User: The target is a MarR family winged helix-turn-helix transcriptional regulator from an unclassified Chitinophaga.

Target sequence: MEKGIDLTPDMYFILRHLWGEQDGCRQQELADKTDKDKASLTKLIDNLEKRVLVRRSVDGEDRRSKRVWLTNDGKNLKQIVYPLALQVVETAEAGVNKEDILRVKETLDQLVSNLRRG

Starting minibinder: SSERRRYIREVLYEAFNKVAEALARGEPPTPEVRERVREALEVAEELAESEEEAKDLIEDGAVAAGFRLFRLRRARS

Here is the predicted structure of the unmutated complex.
């Protein structure tokens, strides 16, 4: 009953990129964006697929290449996690007065606002 | 270079996890947790190669900690 609960930090890193602009991208493109070699990324994607958070399909233009897609469960995690990430950042920035975390807070505010609008 | 980015992510994630744990207990972060956050942000500021890289790595840590918070709250219910 704990689907998607026991993710490693690297799996969260992969999911963040898919939640951004990489949903449906070729697996090699995702590897490049995440600084992972092909074998390491394949293992991470296998683990996410076993948890039904992503699926792979053969690329329509290159049958030797695969695309990585979020499942509905993978997308639902975004809607749960981003508001919580914002809570963490809001709490963390209080009393710290660092420009970089304030910029992240602004970005997360926008992302959460966009999720509410659909 | 990927080792440097991994180190920055680890330091940020460790600090943000402590914040998530405090939030899960319904408590403000302790002064010690706030200092860990400050130190982690200073590591990112010093070691990241640009403001955009620092922002990206901080966001990585925040998202991972947000999921940690999700898990912690489910375990309590």
């Amino acid at each position: 009953m704990e689907k998607g609960i026991d993710l490693t930090p690297d799996m969260y890193f992969i999911l963040r990129h898919l939640w951004g602009e990489q949903d449906g991208c070729r697996q090699q493109e995702l590897a490049d964006k995440t600084d992972k070699d092909k074998a390491s990324l394949t293992k991470l994607i296998d683990n996410l697929e076993k948890r039904v958070l992503v699926r792979r399909s053969v690329d329509g233009e290159d049958r030797r290449s695969k695309r990585v897609w979020l499942t509905n469960d993978g997308k639902n995690l975004k809607q749960i996690v981003y508001p919580l990430a914002l809570q963490v950042v809001e709490t963390a920035e209080a009393g710290v007065n660092k420009e970089d975390i304030l910029r992240v807070k602004e970005t997360l505010d926008q992302l959460v606002s966009n999720l509410r609008r659909g | 270079s990927s080792e440097r980015r991994r180190y920055i992510r680890e330091v940020l994630y460790e600090a943000f996890n402590k914040v998530a744990e405090a939030l899960a207990r319904g408590e403000p972060p302790t002064p010690e947790v706030r200092e860990r956050v400050r130190e982690a942000l200073e590591v990112a500021e010093e070691l990241a190669e640009s403001e955009e890289e620092a922002k990206d790595l901080i966001e990585d840590g925040a998202v991972a900690a947000g999921f940690r918070l999700f898990r912690l709250r489910r375990a309590r219910s």

All structures and binding effects here are computed, and none has been tested experimentally.

How does A65H/R73G alter the way the binder recognises the target?

Reply: Predicted recognition worsens greatly, so the starting design remains the parent. In its third helix, A65 rests against the target's V88 and R73 hydrogen-bonds to the target's Q87. The mutant cannot be placed reliably, so any explanation is tentative, but histidine may be too large for alanine's space.

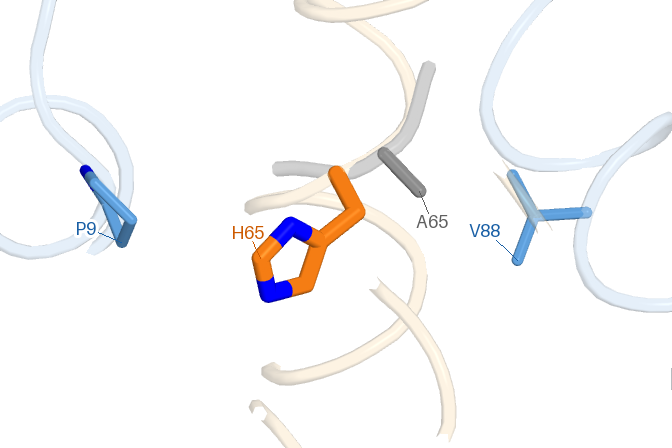
A65H with target P9 and V88, showing the old side chain in gray, the new in orange and target residues in blue. These views use one predicted model apiece and draw its polar contacts as dashes; only those that persist from model to model count as bonds in the text.

User: Is binding preserved, improved or reduced following R9M/K55W/F67E?

Reply: It is predicted to be roughly preserved, and the parent stays. M9 shifts from the target's F13 to P9 and D10, while W55 trades a hydrogen bond with target T107 for one with D100. F67 lies among the target's I5, L7, Y12, L77 and V81; glutamate keeps only V81 and approaches the like-charged D6. Either the phenylalanine is dispensable or gains elsewhere offset its loss.

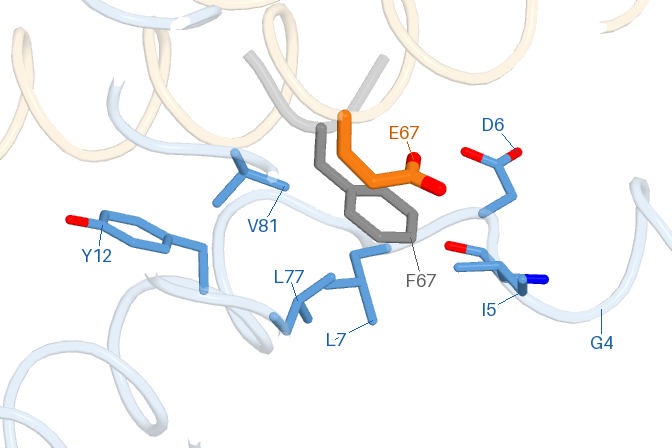
F67E with target I5, D6, L7, Y12, L77 and V81.

User: My colleague thinks E45Y/V63E/R73G binds more poorly than the parent. Is that so?

Reply: Yes, far more poorly in the predictions, so it is dropped. Y45, in the second helix, exchanges a salt bridge with target K98 for a hydrogen bond with D100, and G73 loses target Q87. Like the valine, E63 lies by the target's R16 and Y82. It forms a salt bridge with R16, but burying a charge near target Y12 and L108 may cost more than that repays.

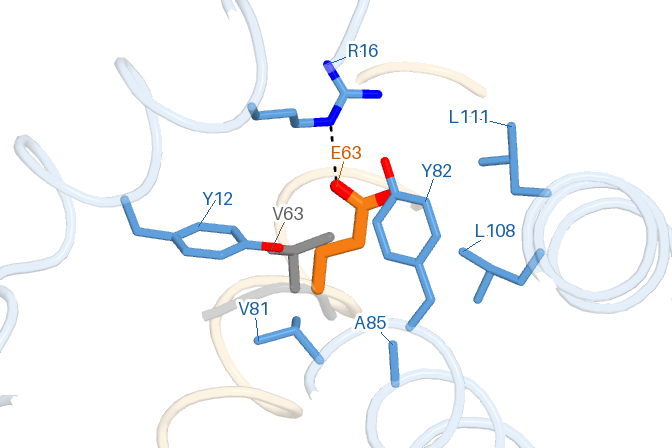
V63E with target Y12, R16, Y82 and L108.

User: Does E52M/L69F make the binder stickier?

Reply: No, it is modelled as less sticky and is set aside. Neither residue at 52 holds a lasting contact. F69 extends from the target's L84 to Q87 and V88, but binder R73 loses its hydrogen bond to Q87, and binder R71 its salt bridge to target D6. The ring may displace useful neighbours.

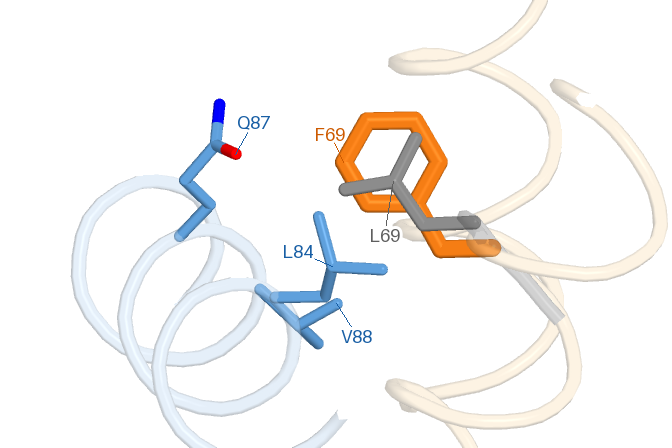
L69F with target L84, Q87 and V88.

User: What does L23A/D56E/R71K do to recognition?

Reply: Recognition is predicted to worsen, so the parent is unchanged. L23, in the first helix, covers the target's Q87, V88 and T91, which alanine can hardly reach. E56 keeps aspartate's charge but loses the salt bridge to target R16. K71 gives up arginine's bonds to the target's I5 backbone and D6. Any of these losses could contribute.

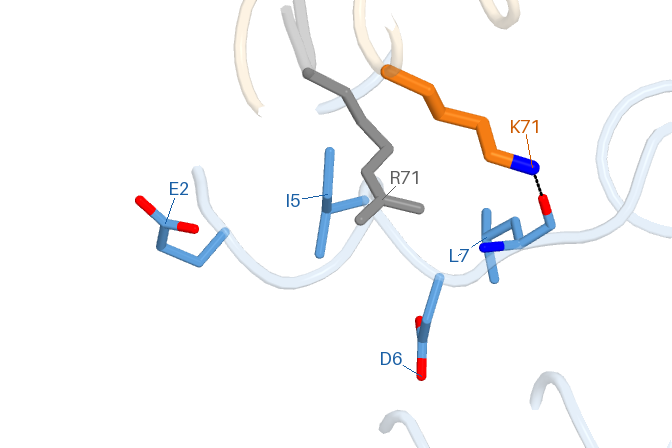
R71K with target I5, D6 and L7.

User: With E51W/A65W, is binding preserved, improved or reduced?

Reply: Greatly reduced, by prediction, and neither mutation is kept. The parent's E51 pairs with target R103 and its A65 sits against target V88, but the mutant has no dependable bound structure. Both bulky replacements at 65 accompany this result, suggesting a tight space, although neither is tried alone.

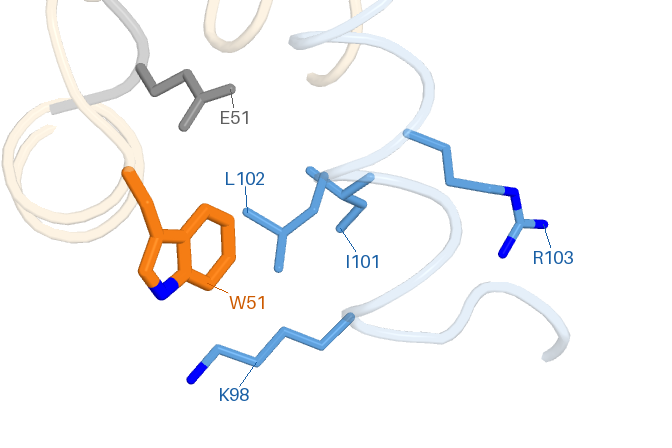
E51W with target K98, I101, L102 and R103.

User: My colleague expects K55V/E59F to weaken binding. What is your opinion?

Reply: It is predicted to bind more strongly and becomes the parent. E59, in the third helix, forms a salt bridge with target R16 and touches V104. Phenylalanine keeps both neighbours and adds the target's Y82, T107, L108 and L111. V55 loses lysine's hydrogen bond to T107 and lies against target D100 and R103. Filling a largely hydrophobic pocket plausibly outweighs the lost polar bonds, though the two mutations are not separated.

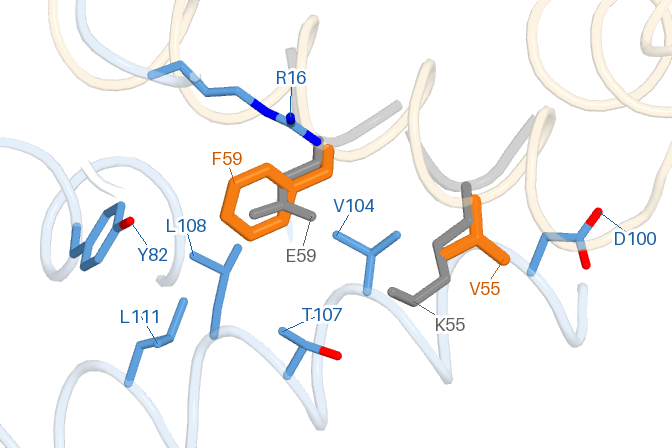
E59F and K55V with target R16, Y82, D100, V104, T107, L108 and L111.

User: Is R5K/R38F any stickier?

Reply: No, it is computed to be less sticky and is not adopted. K5 preserves the first helix's salt bridge to target D35. R38 reaches the target's loop at V96, whereas phenylalanine finds no stable partner. That backbone-lined edge may suit a flexible, polar side chain better.

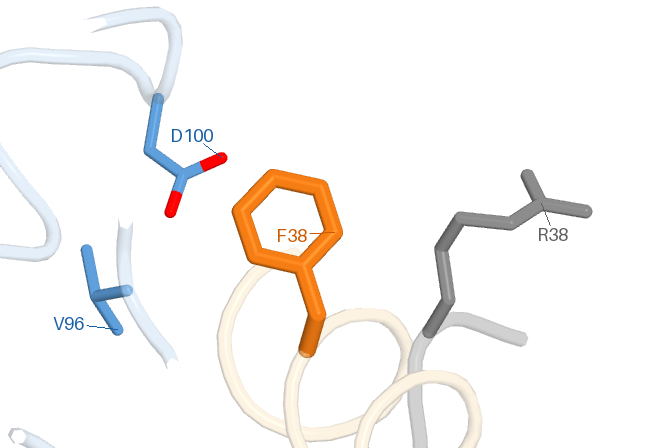
R38F with target V96 and D100.

User: How does S2R/F70Y affect recognition?

Reply: Predicted recognition is essentially unchanged, and the parent stays. R2 touches target D35, as serine does. Y70 keeps the ring against the target's I80 and L84, and exchanges contact with I5 for a hydrogen bond to target E2. The site seems to accept either aromatic residue.

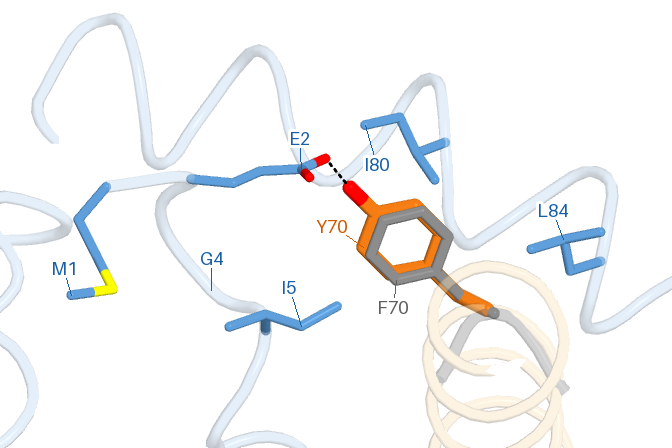
F70Y with target E2, I5, I80 and L84.

User: Does R9Y/R74F preserve, improve or reduce binding?

Reply: It reduces predicted binding and is discarded. In this parent, R9 lies against the target's F13 and pairs with D35. Tyrosine does neither, and binder R5 loses its D35 salt bridge too. F74 retains target I5 and adds E2, apparently too little to compensate.

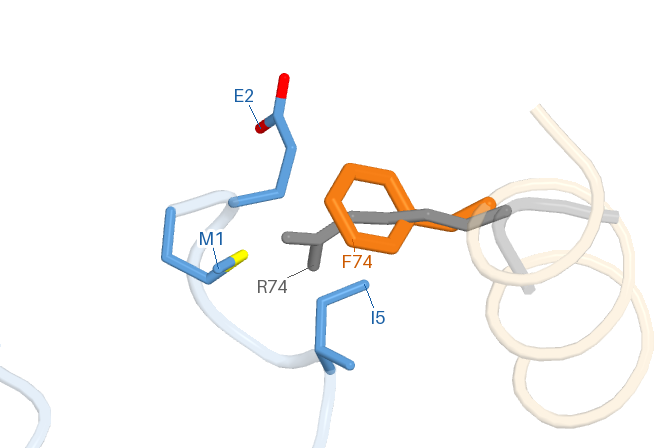
R74F with target M1, E2 and I5.

User: Would E42Q/E51R bind more poorly, as my colleague suspects?

Reply: No, predicted binding is comparable, so the parent is retained. Q42 turns a salt bridge with target K98 into a hydrogen bond. E51 is attracted by the target's R103 and repelled by D100; arginine reverses this, pairing with E99 and D100 while facing R103. This mixed patch seems to accommodate either charge.

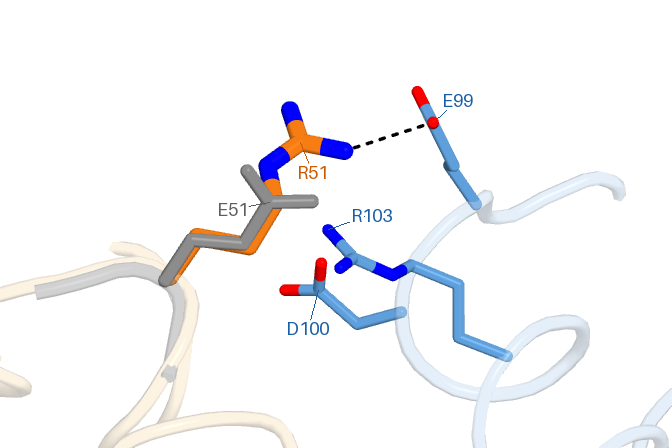
E51R with target E99, D100 and R103.

User: Does F67A/F70Y/R71K make it stickier?

Reply: Yes, it is modelled as stickier and becomes the parent. A67 still touches the target's Y12 and V81 but lets go of L7. Y70 keeps phenylalanine's contacts with target I5, I80 and L84, and K71 stays against I5. The contacts do not explain the gain. Removing the ring at 67 might relieve crowding, but no mutant isolates that effect.

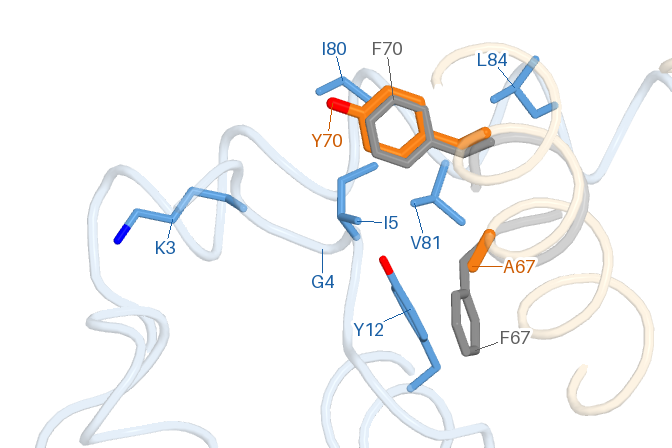
F70Y and F67A with target I5, Y12, I80, V81 and L84.

User: How does recognition change with R6E/A64L?

Reply: It improves in the predictions, and both mutations are carried forward. Position 6 has no persistent target contact before or after. A64 touches only the target's P9, while leucine also reaches Y12 and F13, probably filling a hydrophobic gap. Nearby, binder Y70 and K71 gain hydrogen bonds to the target's backbone at K3 and L7. An indirect contribution from E6 remains possible.

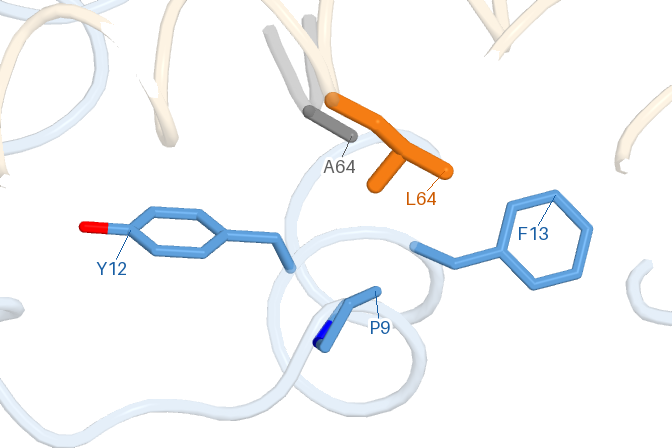
A64L with target P9, Y12 and F13.

User: Is binding preserved, improved or reduced after A54G/D56S?

Reply: It is predicted to be reduced, so the parent stands. S56 cannot keep aspartate's salt bridge to target R16. G54 loses only a glancing contact with target D100, but glycine may also destabilise the third helix.

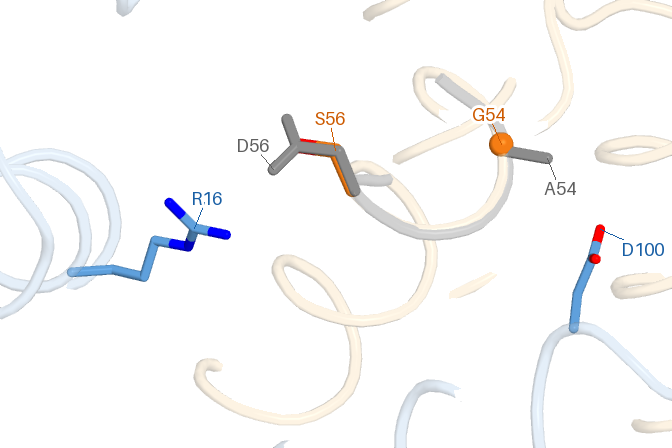
D56S and A54G with target R16 and D100.

User: My colleague says E45Q/A54E/F59L is a poorer binder. Do you agree?

Reply: The predictions agree, and it is dropped. L59 retains the target's V104 and L108 but loses R16, Y82, T107 and L111, so it appears to underfill the pocket. Q45 replaces the salt bridge to target K98 with a hydrogen bond, and E54 brings a negative charge against target D100. All three could hurt.

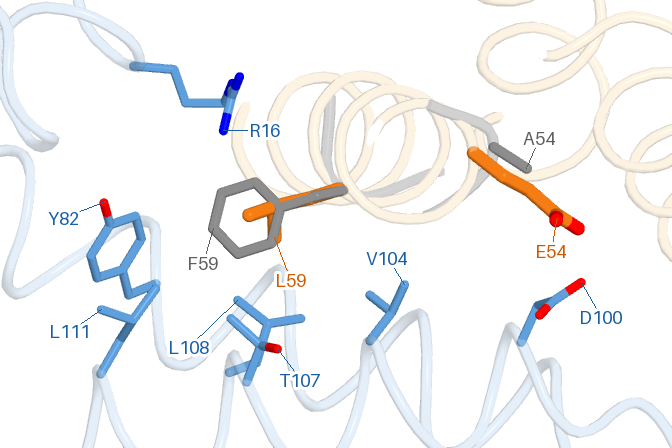
F59L and A54E with target R16, Y82, D100, V104, T107, L108 and L111.

User: Does F16L/E45H/F59M add stickiness?

Reply: No, it is predicted to be much less sticky and is not kept. The binder's F16 spans target V88, A92 and I101, whereas leucine reaches only V88. H45 loses the salt bridge to target K98. M59 touches the target's V104, T107 and L108 but misses R16, Y82 and L111. Shrinking two aromatic anchors together probably loosens the core, and the first helix also loses its hold on target D35.

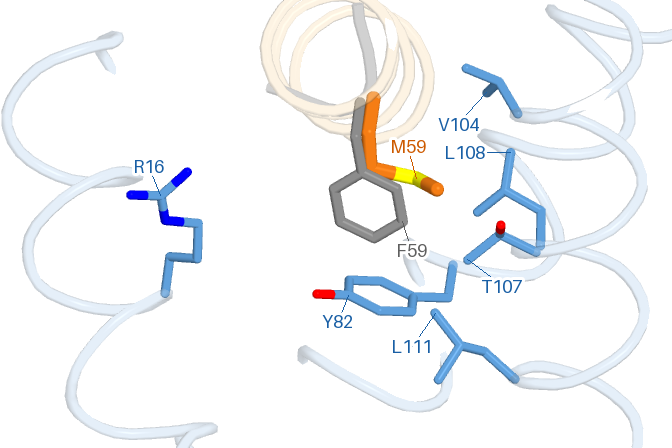
F59M with target R16, Y82, V104, T107, L108 and L111.

User: How does R5L/L64Y/K71Q alter recognition?

Reply: Modelled recognition worsens, leaving the parent in place. L5 cannot pair with target D35, and binder R9 loses that salt bridge as well. Y64 keeps the target's P9 and Y12 but, despite its size, misses F13. Q71 moves the backbone hydrogen bond from target L7 to I5. The lost charge pairs and poorer fit at 64 are plausible causes.

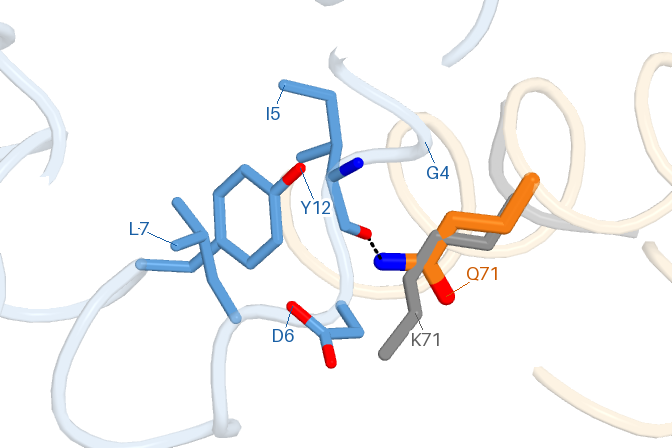
K71Q with target I5, D6 and L7.

User: Is binding preserved, improved or reduced by R9Y/A62V?

Reply: Reduced, according to the predictions, so neither is adopted. Y9 again gives up the target's F13 and D35, only grazing P9. V62 meets target A85 and V89 more fully than alanine, but binder F16 loses target V88, perhaps because valine props the surfaces apart. Since R9Y appears in another weakened mutant, valine's own effect is uncertain.

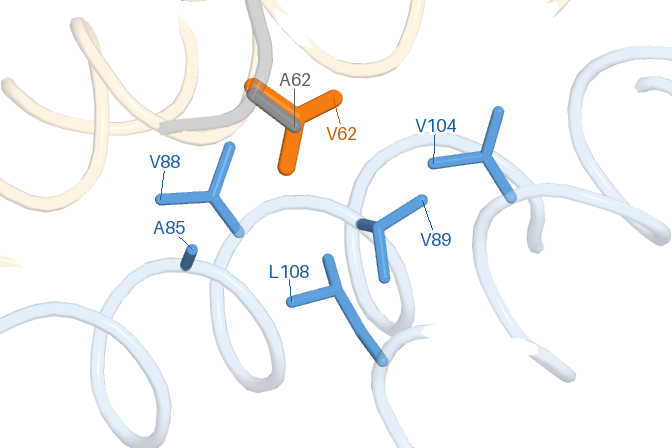
A62V with target A85, V88, V89, V104 and L108.

User: Which design is best overall, and what does this target want?

Reply: The best carries R6E/K55V/E59F/A64L/F67A/F70Y/R71K. It is predicted to bind far better than the start, with a confidently modelled interface.

Final sequence: SSERREYIREVLYEAFNKVAEALARGEPPTPEVRERVREALEVAEELAESEEEAVDLIFDGAVLAGARLYKLRRARS

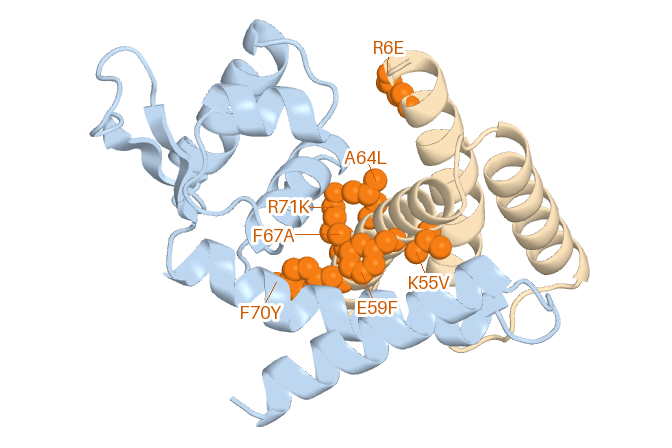
The final complex, with the target in pale blue, the binder in pale orange and side chains that differ from the start as orange spheres.

The predictions favor a closely fitted hydrophobic core, though every mutant combines mutations, so individual preferences are inferred. Binder position 59 suits phenylalanine, filling the pocket around target Y82, V104, L108 and L111. Position 64 suits leucine against target P9, Y12 and F13. Binder F16, V19 and L23 cover the target helix from Q87 to A92, and an aromatic residue at 70 covers target I80 and L84. Alanine suffices at 67 and looks safest at 62 and 65.

Around that core, the predictions favor positive residues at binder 5 and 9 for target D35, aspartates at 56 and 60 for target R16, and glutamate at 45 for target K98. Arginines at 38 and 73 supply hydrogen bonds, while 51 appears to tolerate either charge. The predictions disfavor bulk at 65 or 69, a buried charge at 63, smaller side chains at 16, 23 or 59, and trading the polar residues at the rim for uncharged rings.